Target, a phage integrase family protein from Bacillota: MNKIPNEVEPLKNIKDIEKIKQYLKGKDNKRDYTIFTVGINVGLRAGDLLSLKWEDVLEGNTIKDTVYIKEEKTDKNKAFDLNKSAKDALRLYLNTQEGVLMGDYIFKSRKGDDHLQVRSLHKIINTLVRELKIKGNYGTHSLRKTFGYHRYINNVKLETLQKIFNHSTQAMTLKYIGITREVIQDAYNMVNL

Starting minibinder: MSIKEKSKKSNKEAKKLAKILAKIMKKLGFSKKQVDQAYDQMLDVVDEYYEDNQDQVKTLEDLIALIGIVLEKIEEVLKVFFQ

Predicted starting complex, target first:
């Protein structure tokens, strides 16, 4: 049973990520598909992800390469890039919309014009992992951790991730993205001289 | 006030505490970069723990435990800067 405090994990297994994406596509849930896909590809805090407006990501009918926002919690300016996966997901979702206004939130709640709340995203993620029987403890912050984990294991420099997360130490970044003692052990075992 | 409402209010107050602690660091002569990093990290601690445990806080005892851990984690963030 979970007990307090409950720390969430990144989605480390690429097969689980694909399972979630295919499940959401199969249910024709393009909003949640796009939230998930963008969320694991941009490293934003959930509040900033959900607060994105079409004007943040669109220049005319073209999806931007680099997005500039003001972070909700810190009131600091932030820039991040959209990779192919994030752009494709945004295009998919945009194509389902009729007459978007540039000031509209991309990820609206089911009722009204306000953006989806972080609490609602937490429920969406919990439902997905439960229904797909994905083991581990996941929540809203798993998206940002997943971004970091997969970049780290694909040789993105730790200091780059440290900068992206604005962490004071590399040790904090390693812990945040779910790098465990097992990875250290693997380093010892990888090479026998 | 329901446990859910108390938790939401507690979350808000913990963010205010983080801001006060950042202001204290500034007055103690820490650099702007150090204060900025400490503040960001404290806010992330507060949000992560309150949001990730929102469905598991059902009693006052659960809320007190959550507050205690959040305070402990805030202290851990600050200790990095006071060495």
């Amino acid at each position: 049973m979970n007990k307090i405090p409950n720390e969430v994990e990144p989605l480390k297994n690429i097969k689980d990520i694909e399972k979630i994406k295919q499940y959401l596509k199969g249910k024709d849930n393009k909003r949640d598909y796009t939230i998930f896909t963008v969320g694991i590809n941009v490293g934003l805090r959930a509040g900033d992800l959900l607060s994105l407006k079409w004007e943040d990501v669109l220049e005319g009918n073209t999806i931007k390469d680099t997005v500039y926002i003001k972070e909700e919690k810190t009131d600091k300016n932030k820039a991040f890039d959209l990779n192919k996966s994030a752009k494709d997901a945004l295009r998919l979702y945009l194509n389902t919309q009729e007459g978007v206004l540039m000031g509209d939130y991309i990820f609206k709640s089911r009722k009204g014009d306000d953006h989806l709340q972080v609490r609602s995203l937490h429920k969406i993620i919990n439902t997905l992992v439960r229904e797909l029987k994905i083991k581990g403890n996941y929540g809203t912050h798993s998206l940002r951790k997943t971004f970091g984990y997969h970049r780290y294991i694909n040789n993105v420099k730790l200091e780059t991730l440290q900068k992206i997360f604005n962490h004071s130490t590399q040790a904090m970044t390693l812990k945040y993205i779910g790098i465990t003692r097992e990875v250290i052990q693997d380093a010892y075992n990888m090479v026998n001289l | 006030m329901s446990i859910k409402e108390k938790s939401k209010k507690s979350n808000k107050e913990a963010k205010k505490l983080a801001k006060i602690l950042a202001k204290i660091m500034k007055k103690l002569g820490f650099s702007k970069k150090q204060v900025d990093q400490a503040y960001d990290q404290m806010l992330d601690v507060v949000d992560e723990y309150y949001e990730d445990n929102q469905d598991q806080v059902k009693t006052l005892e659960d809320l007190i435990a959550l507050i205690g851990i959040v305070l402990e984690k805030i202290e851990e963030v600050l200790k990095v800067f006071f060495q």

Nothing here is measured in a lab: every structure and every outcome is a computed prediction.

## Design 1: D44F, Y49N

Once D44F and Y49N are adopted, the binder is predicted to hold the target far more loosely. In the starting design, two residues of the binder's second helix make polar contacts: Asp44 forms a salt bridge with target Arg45, and Tyr49 lies against target Pro5 and Glu7, hydrogen bonding to the latter. Phenylalanine has no charge, and asparagine lacks tyrosine's ring and reach, so either loss could matter. The variant has no reliable placement on the target, and the starting design remains the template.

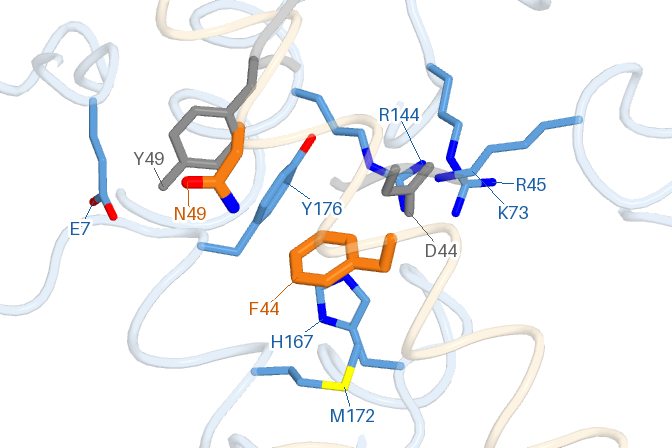
D44F and Y49N, with old side chains in gray, new ones in orange and target residues, including Glu7 and Arg45, in blue. Dashes in these pictures mark polar contacts in a single prediction; a bond that most other predictions lack is treated as absent in the text.

## Design 2: E51D, Q54F

The predicted affinity of the E51D, Q54F variant comes out ahead of the template's. Both positions are in the binder's second helix. The shorter Asp51 keeps glutamate's hydrogen bond and packing with target His141 but leaves Val118. Gln54 touches target Arg119 and His122, whereas Phe54 rests on Arg119 alone. An aromatic face suits arginine's flat guanidinium group, which may explain the gain, though neither change is tested alone. Both are carried forward.

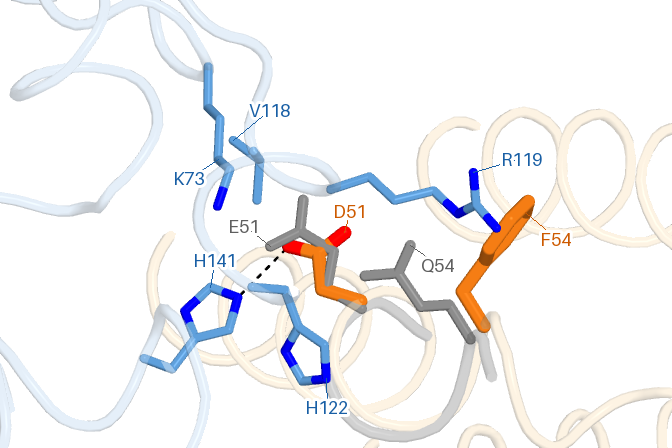
E51D and Q54F near target Val118, Arg119, His122 and His141.

## Design 3: Y39Q, E48Y, V80A

Predicted binding under Y39Q, E48Y and V80A is roughly preserved. The binder's Tyr39 and Val80 only graze the target, and their replacements make no lasting contact. At binder position 48, tyrosine gives up glutamate's salt bridge with target Lys145, but lies against Lys145 and His141 and hydrogen bonds to the backbone of Val8. The new contacts may offset the lost charge pair. The template is unchanged.

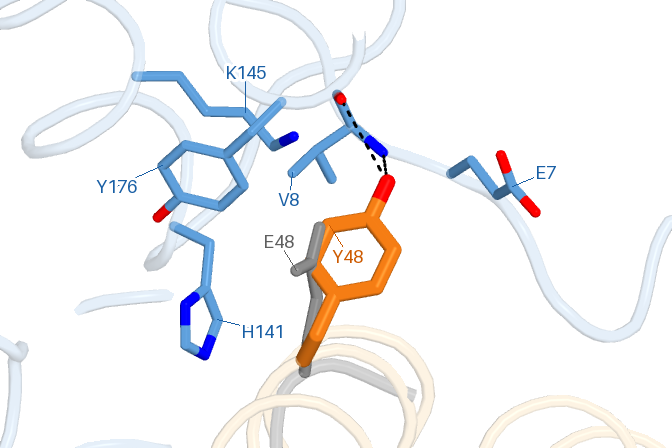
E48Y among target Val8, His141 and Lys145.

## Design 4: Q56A, E75L

With Q56A and E75L, the binder's engagement with the target is expected to remain about steady. Neither original residue has a consistent contact. Ala56, in the binder's second helix, just brushes target Ile4, and Leu75, in the third, stays clear. Binder Asp40 loses its salt bridge to target Lys76 with no evident net cost. Neither change is kept.

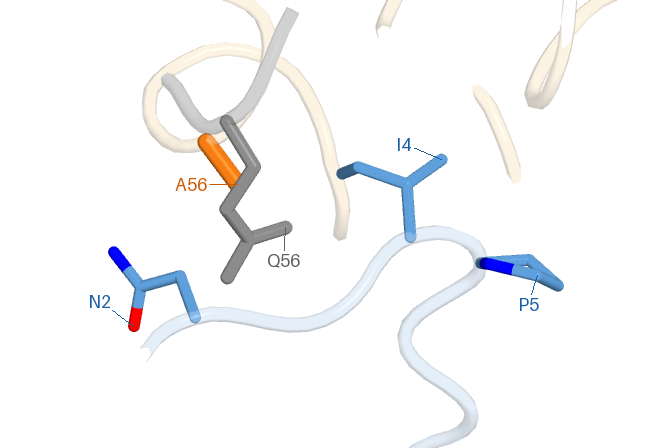
Q56A beside target Asn2, Ile4 and Pro5.

## Design 5: F54L, L66P

The F54L and L66P changes severely compromise predicted affinity. Leucine removes the ring that rests on target Arg119. Binder Leu66 hardly reaches target Ile4, but it sits within the third helix, where proline cannot donate the backbone hydrogen bond a helix needs. Damage to the fold is therefore plausible, alongside the lost ring. No dependable bound structure emerges, and the template stands.

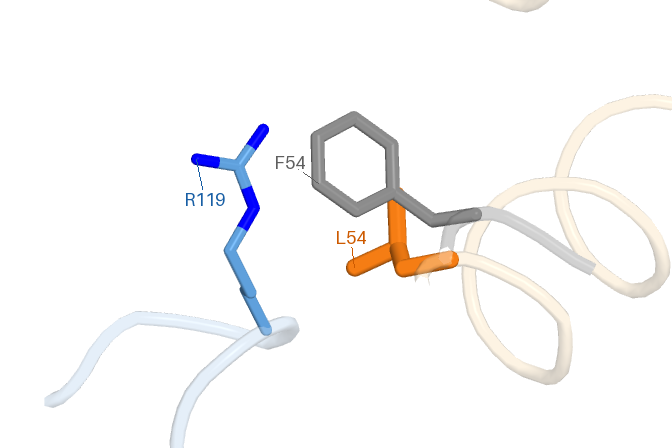
F54L beside target Arg119.

## Design 6: D44Q, N53F

Once D44Q and N53F are in place, the binder is predicted to bind much more weakly. Glutamine is polar but cannot reproduce binder Asp44's salt bridge with target Arg45. Binder Asn53 fits against target Ile4, Pro5 and Asn6, where a phenyl ring may be too bulky. The variant's position on the target is uncertain, and both changes are dropped. As in design 1, a large loss accompanies removal of the acid at position 44, though again with a second change present.

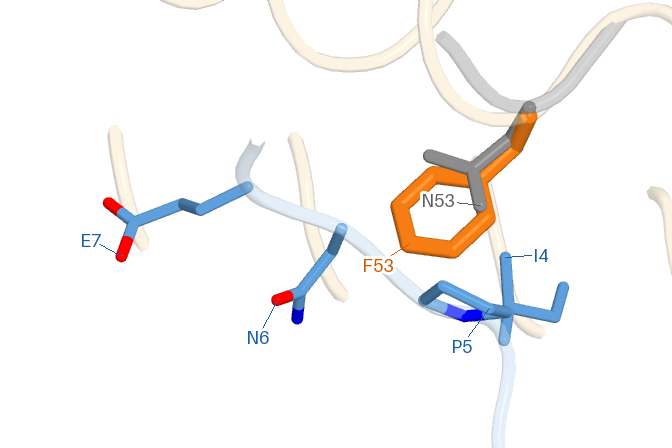
N53F, with the variant laid onto the template's pose, near target Ile4, Pro5, Asn6 and Glu7.

## Design 7: E48R, D62E

Set against the template, the computed affinity of the E48R, D62E variant falls behind. Binder Arg48 gains a salt bridge with target Glu7 and packs against His141 and Tyr176, but puts a positive charge beside Lys145, glutamate's former partner. Glu62, in the binder's third helix, makes fuller contact with target Ile4 than aspartate does. Since a neutral tyrosine at 48 is tolerated in design 3, repulsion is a likelier cause than the missing salt bridge alone. The template stays.

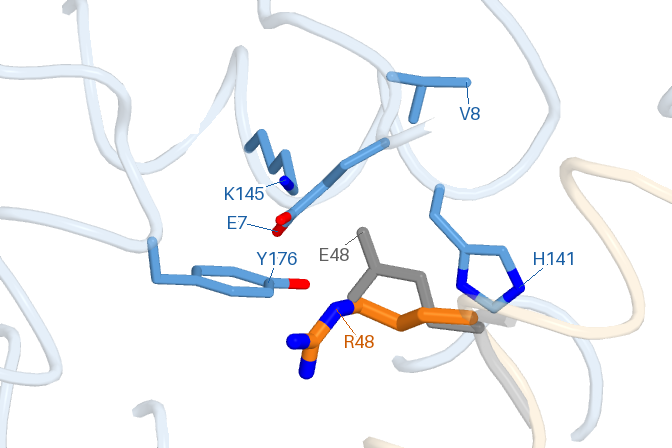
E48R among target Glu7, His141, Lys145 and Tyr176.

## Design 8: K15H, G68K

Binding under K15H and G68K is predicted to improve. In the template, Lys15 of the binder's first helix has no stable contact. His15 lies against target Lys73 and hydrogen bonds to it, as a mostly neutral side chain can without repulsion. Position 68 stays off the interface, though replacing glycine may steady the third helix. Binder Asp44 also gains a salt bridge with target Arg144. The credit cannot be divided, and this design becomes the template.

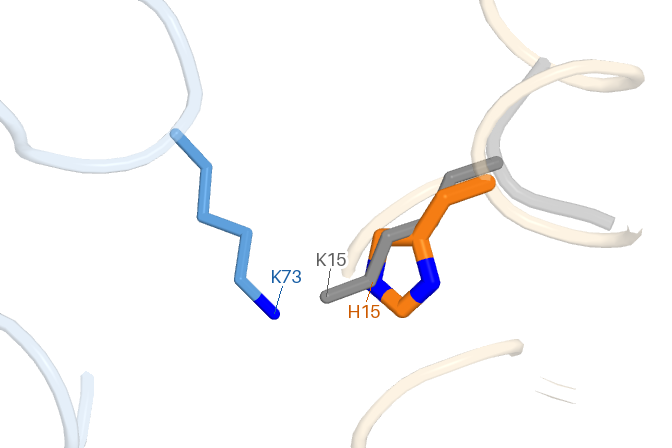
K15H beside target Lys73.

## Design 9: D47T, Y49F

The D47T, Y49F variant's predicted engagement with the target fades sharply. Threonine removes the charge with which binder Asp47 pairs with target Lys73. Phenylalanine keeps the ring at binder position 49 but lacks the hydroxyl that bonds to target Glu7. Both changes look modest, yet each deletes a polar link, and either could explain why no convincing complex is found. Neither is retained.

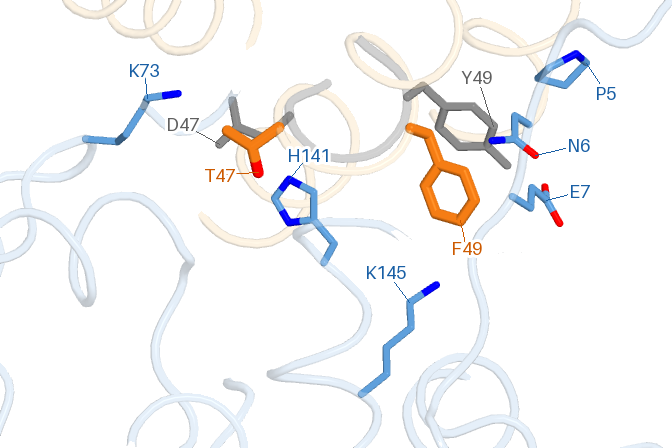
Y49F and D47T, with the variant laid onto the template's pose, near target Pro5, Glu7 and Lys73.

## Design 10: K6L, Y39L, A65I

Together, K6L, Y39L and A65I boost predicted affinity. Binder position 6 is away from the target before and after, and Leu39 gives up tyrosine's contact with target Thr74. In the third helix, Ile65 packs against target Ile4 as alanine does, but offers more hydrophobic surface. That closer match may help, as may effects on the binder's own fold, but the contacts do not clearly account for the gain. All three changes enter the template.

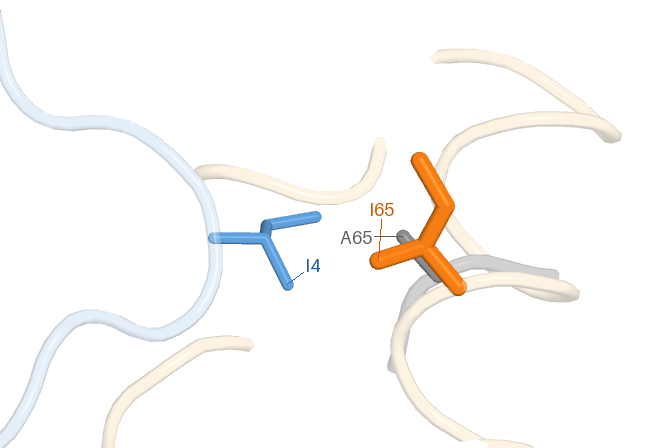
A65I beside target Ile4.

## Design 11: D36Y, D52Y

With D36Y and D52Y adopted, the binder is expected to bind far less tightly. Binder Tyr36 still leans on target Lys76 but loses aspartate's salt bridge to it. Binder Tyr52 keeps contact with target Val8 and reaches Asn137 with a new hydrogen bond, while the backbone bond to Asn6 disappears. Its neighbor Asp51 also comes away from target His141. The added aromatic contacts apparently cannot make up for these losses, and the template is kept.

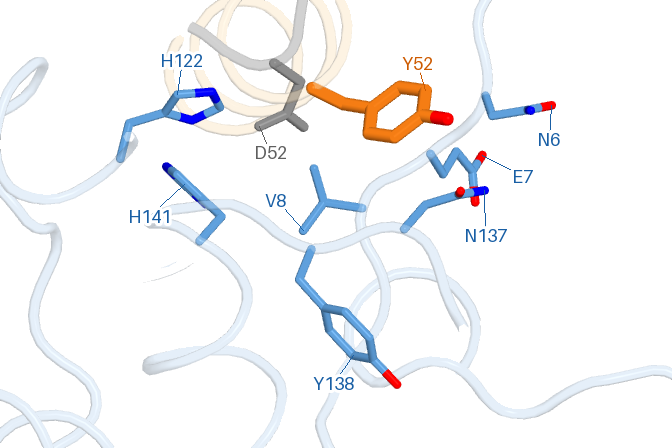
D52Y near target Asn6, Val8, Asn137 and His141.

## Design 12: K19R, D62N

The modelled affinity of the K19R, D62N variant comes out about even with the template's. In the binder's first helix, Lys19 only skims target Lys73, whereas Arg19 hydrogen bonds to its backbone. Binder Asn62 loses aspartate's packing against target Ile4 and merely brushes Asn2, and binder Ile65 also leaves Ile4. The gains and losses may cancel. Neither change is carried forward.

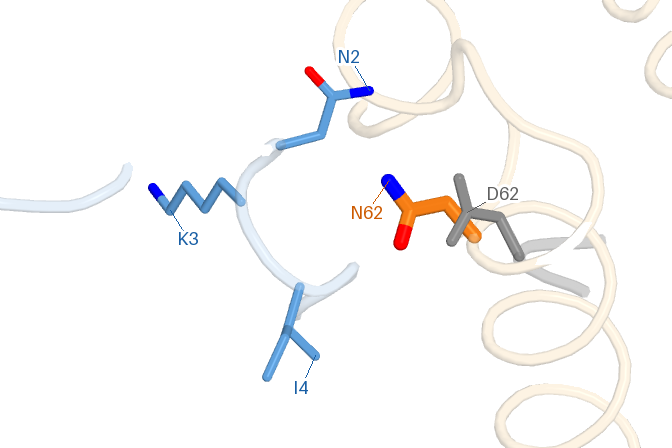
D62N near target Asn2, Lys3 and Ile4.

## Design 13: Y50K, F54M

Predicted binding under Y50K and F54M is badly impaired. Binder position 50 has no sustained target contact with either residue, so any effect there is probably indirect, perhaps through the fold. Flexible Met54 does not keep phenylalanine's hold on target Arg119, and binder Asp51 again loses target His141. This end of the second helix seems to come loose. The template is unchanged.

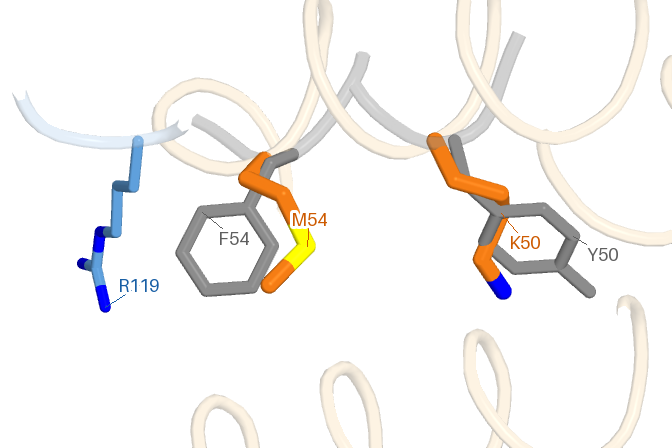
F54M and Y50K, shown with target Arg119.

## Design 14: H15K, F54I

With H15K and F54I, engagement with the target is predicted to weaken. Restoring lysine at binder position 15 replaces the hydrogen bond to target Lys73 with two positive charges close together. Branched, nonaromatic Ile54 loses the contact with target Arg119. Either could be responsible, and both changes are discarded.

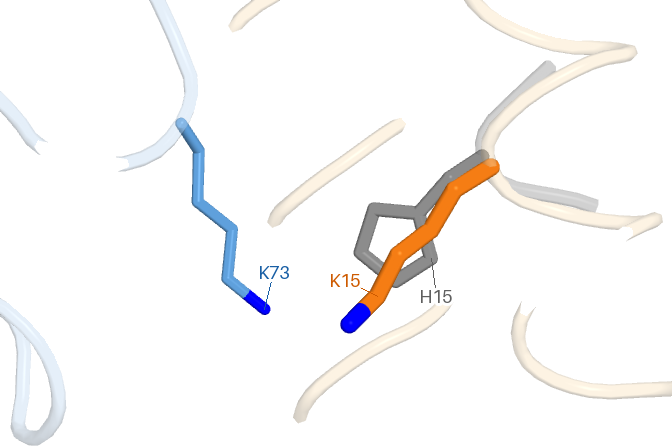
H15K beside target Lys73.

## Design 15: H15R, F54I

The H15R and F54I pair compromises predicted affinity. Like lysine, binder Arg15 brings a positive charge up to target Lys73 and loses histidine's hydrogen bond, while Ile54 again misses target Arg119. Because designs 14 and 15 share F54I, they do not isolate the cost of a basic residue at 15. The template remains.

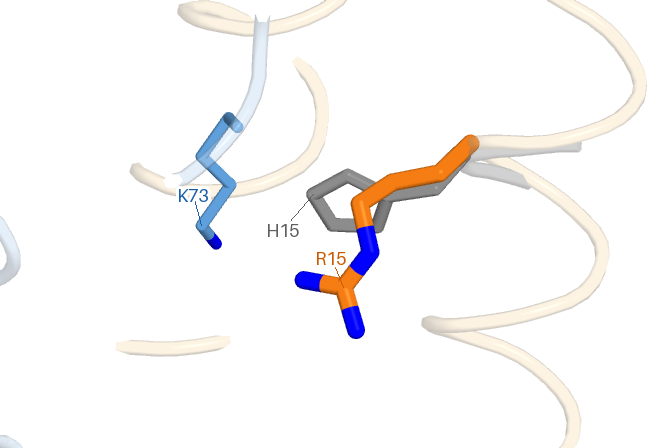
H15R beside target Lys73.

## Design 16: D36E, D47E

Once D36E and D47E are adopted, the binder is predicted to bind more loosely. Each keeps its charge and grows by one methylene. Binder Glu36 still touches target Lys76 but loses both the salt bridge to it and the hydrogen bond to Asn166. Binder Glu47 keeps its pairing with target Lys73 and adds Arg45 and His141, but Asp51 loses His141, possibly displaced. Length seems to matter as well as charge, and the template keeps both aspartates.

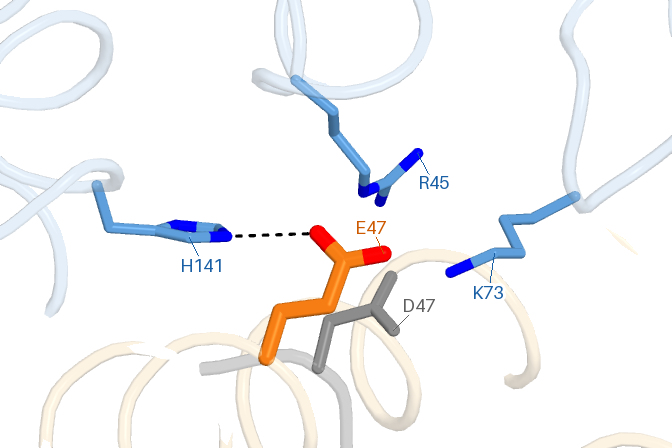
D47E among target Arg45, Lys73 and His141.

## Design 17: Y49A, I69Y

The predicted affinity of the Y49A, I69Y variant comes out ahead of the template's. Binder Ala49 gives up tyrosine's contacts with target Pro5 and Glu7. From the third helix, however, Tyr69 keeps isoleucine's packing on Pro5 and takes over both the packing and the hydrogen bond to Glu7. The tyrosine has in effect moved between helices, with alanine probably making room. This fits designs 1 and 9, which remove Tyr49 without supplying another tyrosine. Both changes join the template.

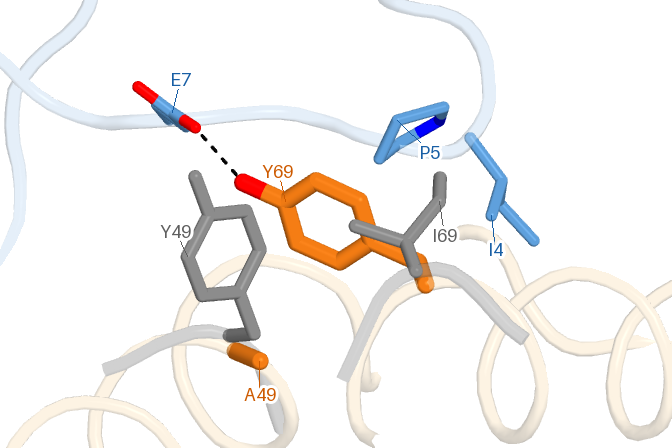
I69Y and Y49A near target Ile4, Pro5 and Glu7.

## Design 18: D51K, F54M, E76V

Predicted binding under D51K, F54M and E76V is greatly impaired. Binder Lys51 still touches target Val118, but loses His141 and places its charge near target Lys73. Met54 once more fails to hold target Arg119. Binder Val76 loses only glutamate's glancing contact with target Lys175, so the first two changes are the likelier causes. None is kept.

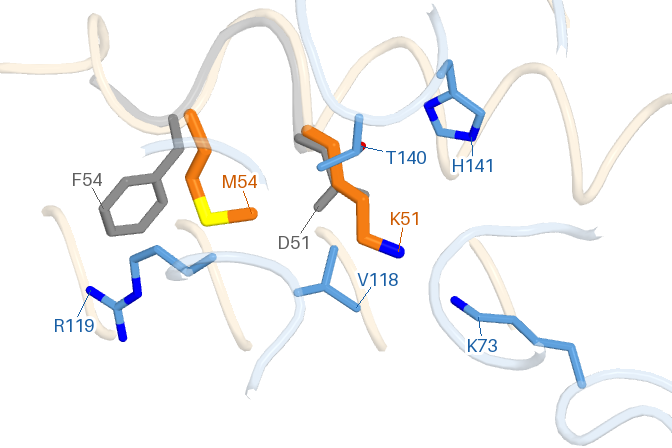
D51K and F54M near target Lys73, Val118, Arg119 and His141.

## The final design

The best design overall is design 17, predicted to bind far better than the start and with a confidently modelled interface. It carries K6L, K15H, Y39L, Y49A, E51D, Q54F, A65I, G68K and I69Y.

Final sequence: MSIKELSKKSNKEAHKLAKILAKIMKKLGFSKKQVDQALDQMLDVVDEAYDDNFDQVKTLEDLIILIKYVLEKIEEVLKVFFQ

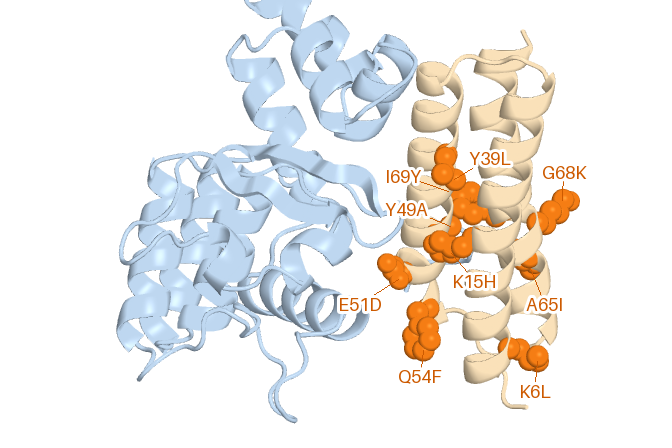
The whole final complex, with the target in pale blue, the binder in pale orange and side chains that differ from the start as orange spheres.

## What the target wants

The predictions favor an acidic face on the binder's second helix. Asp36 and Asp40 pair with target Lys76, Asp40 and Asp44 with Arg45, Asp44 with Arg144, Asp47 with Lys73, and Glu48 with Lys145. Binder Asp51 hydrogen bonds to target His141, and every design that loses this contact fares worse. Binder Gln37 and Gln41, never varied, bond to the target loop at His167 and Ser168.

Around these, the predictions favor phenylalanine at binder position 54 against target Arg119, histidine at 15 against target Lys73, and hydrophobic packing on target Ile4, as from Ile65. They also favor a tyrosine that covers target Pro5 and bonds to Glu7, best supplied from position 69 with alanine at 49.

They disfavor positive charges at binder positions 15, 48 and 51, removing the acid at 36, 44 or 47, lengthening the aspartates at 36 and 47 together, aliphatic residues or methionine at 54, bulky rings at 52 or 53, and proline within the third helix. Every design combines changes, so each of these preferences is an inference.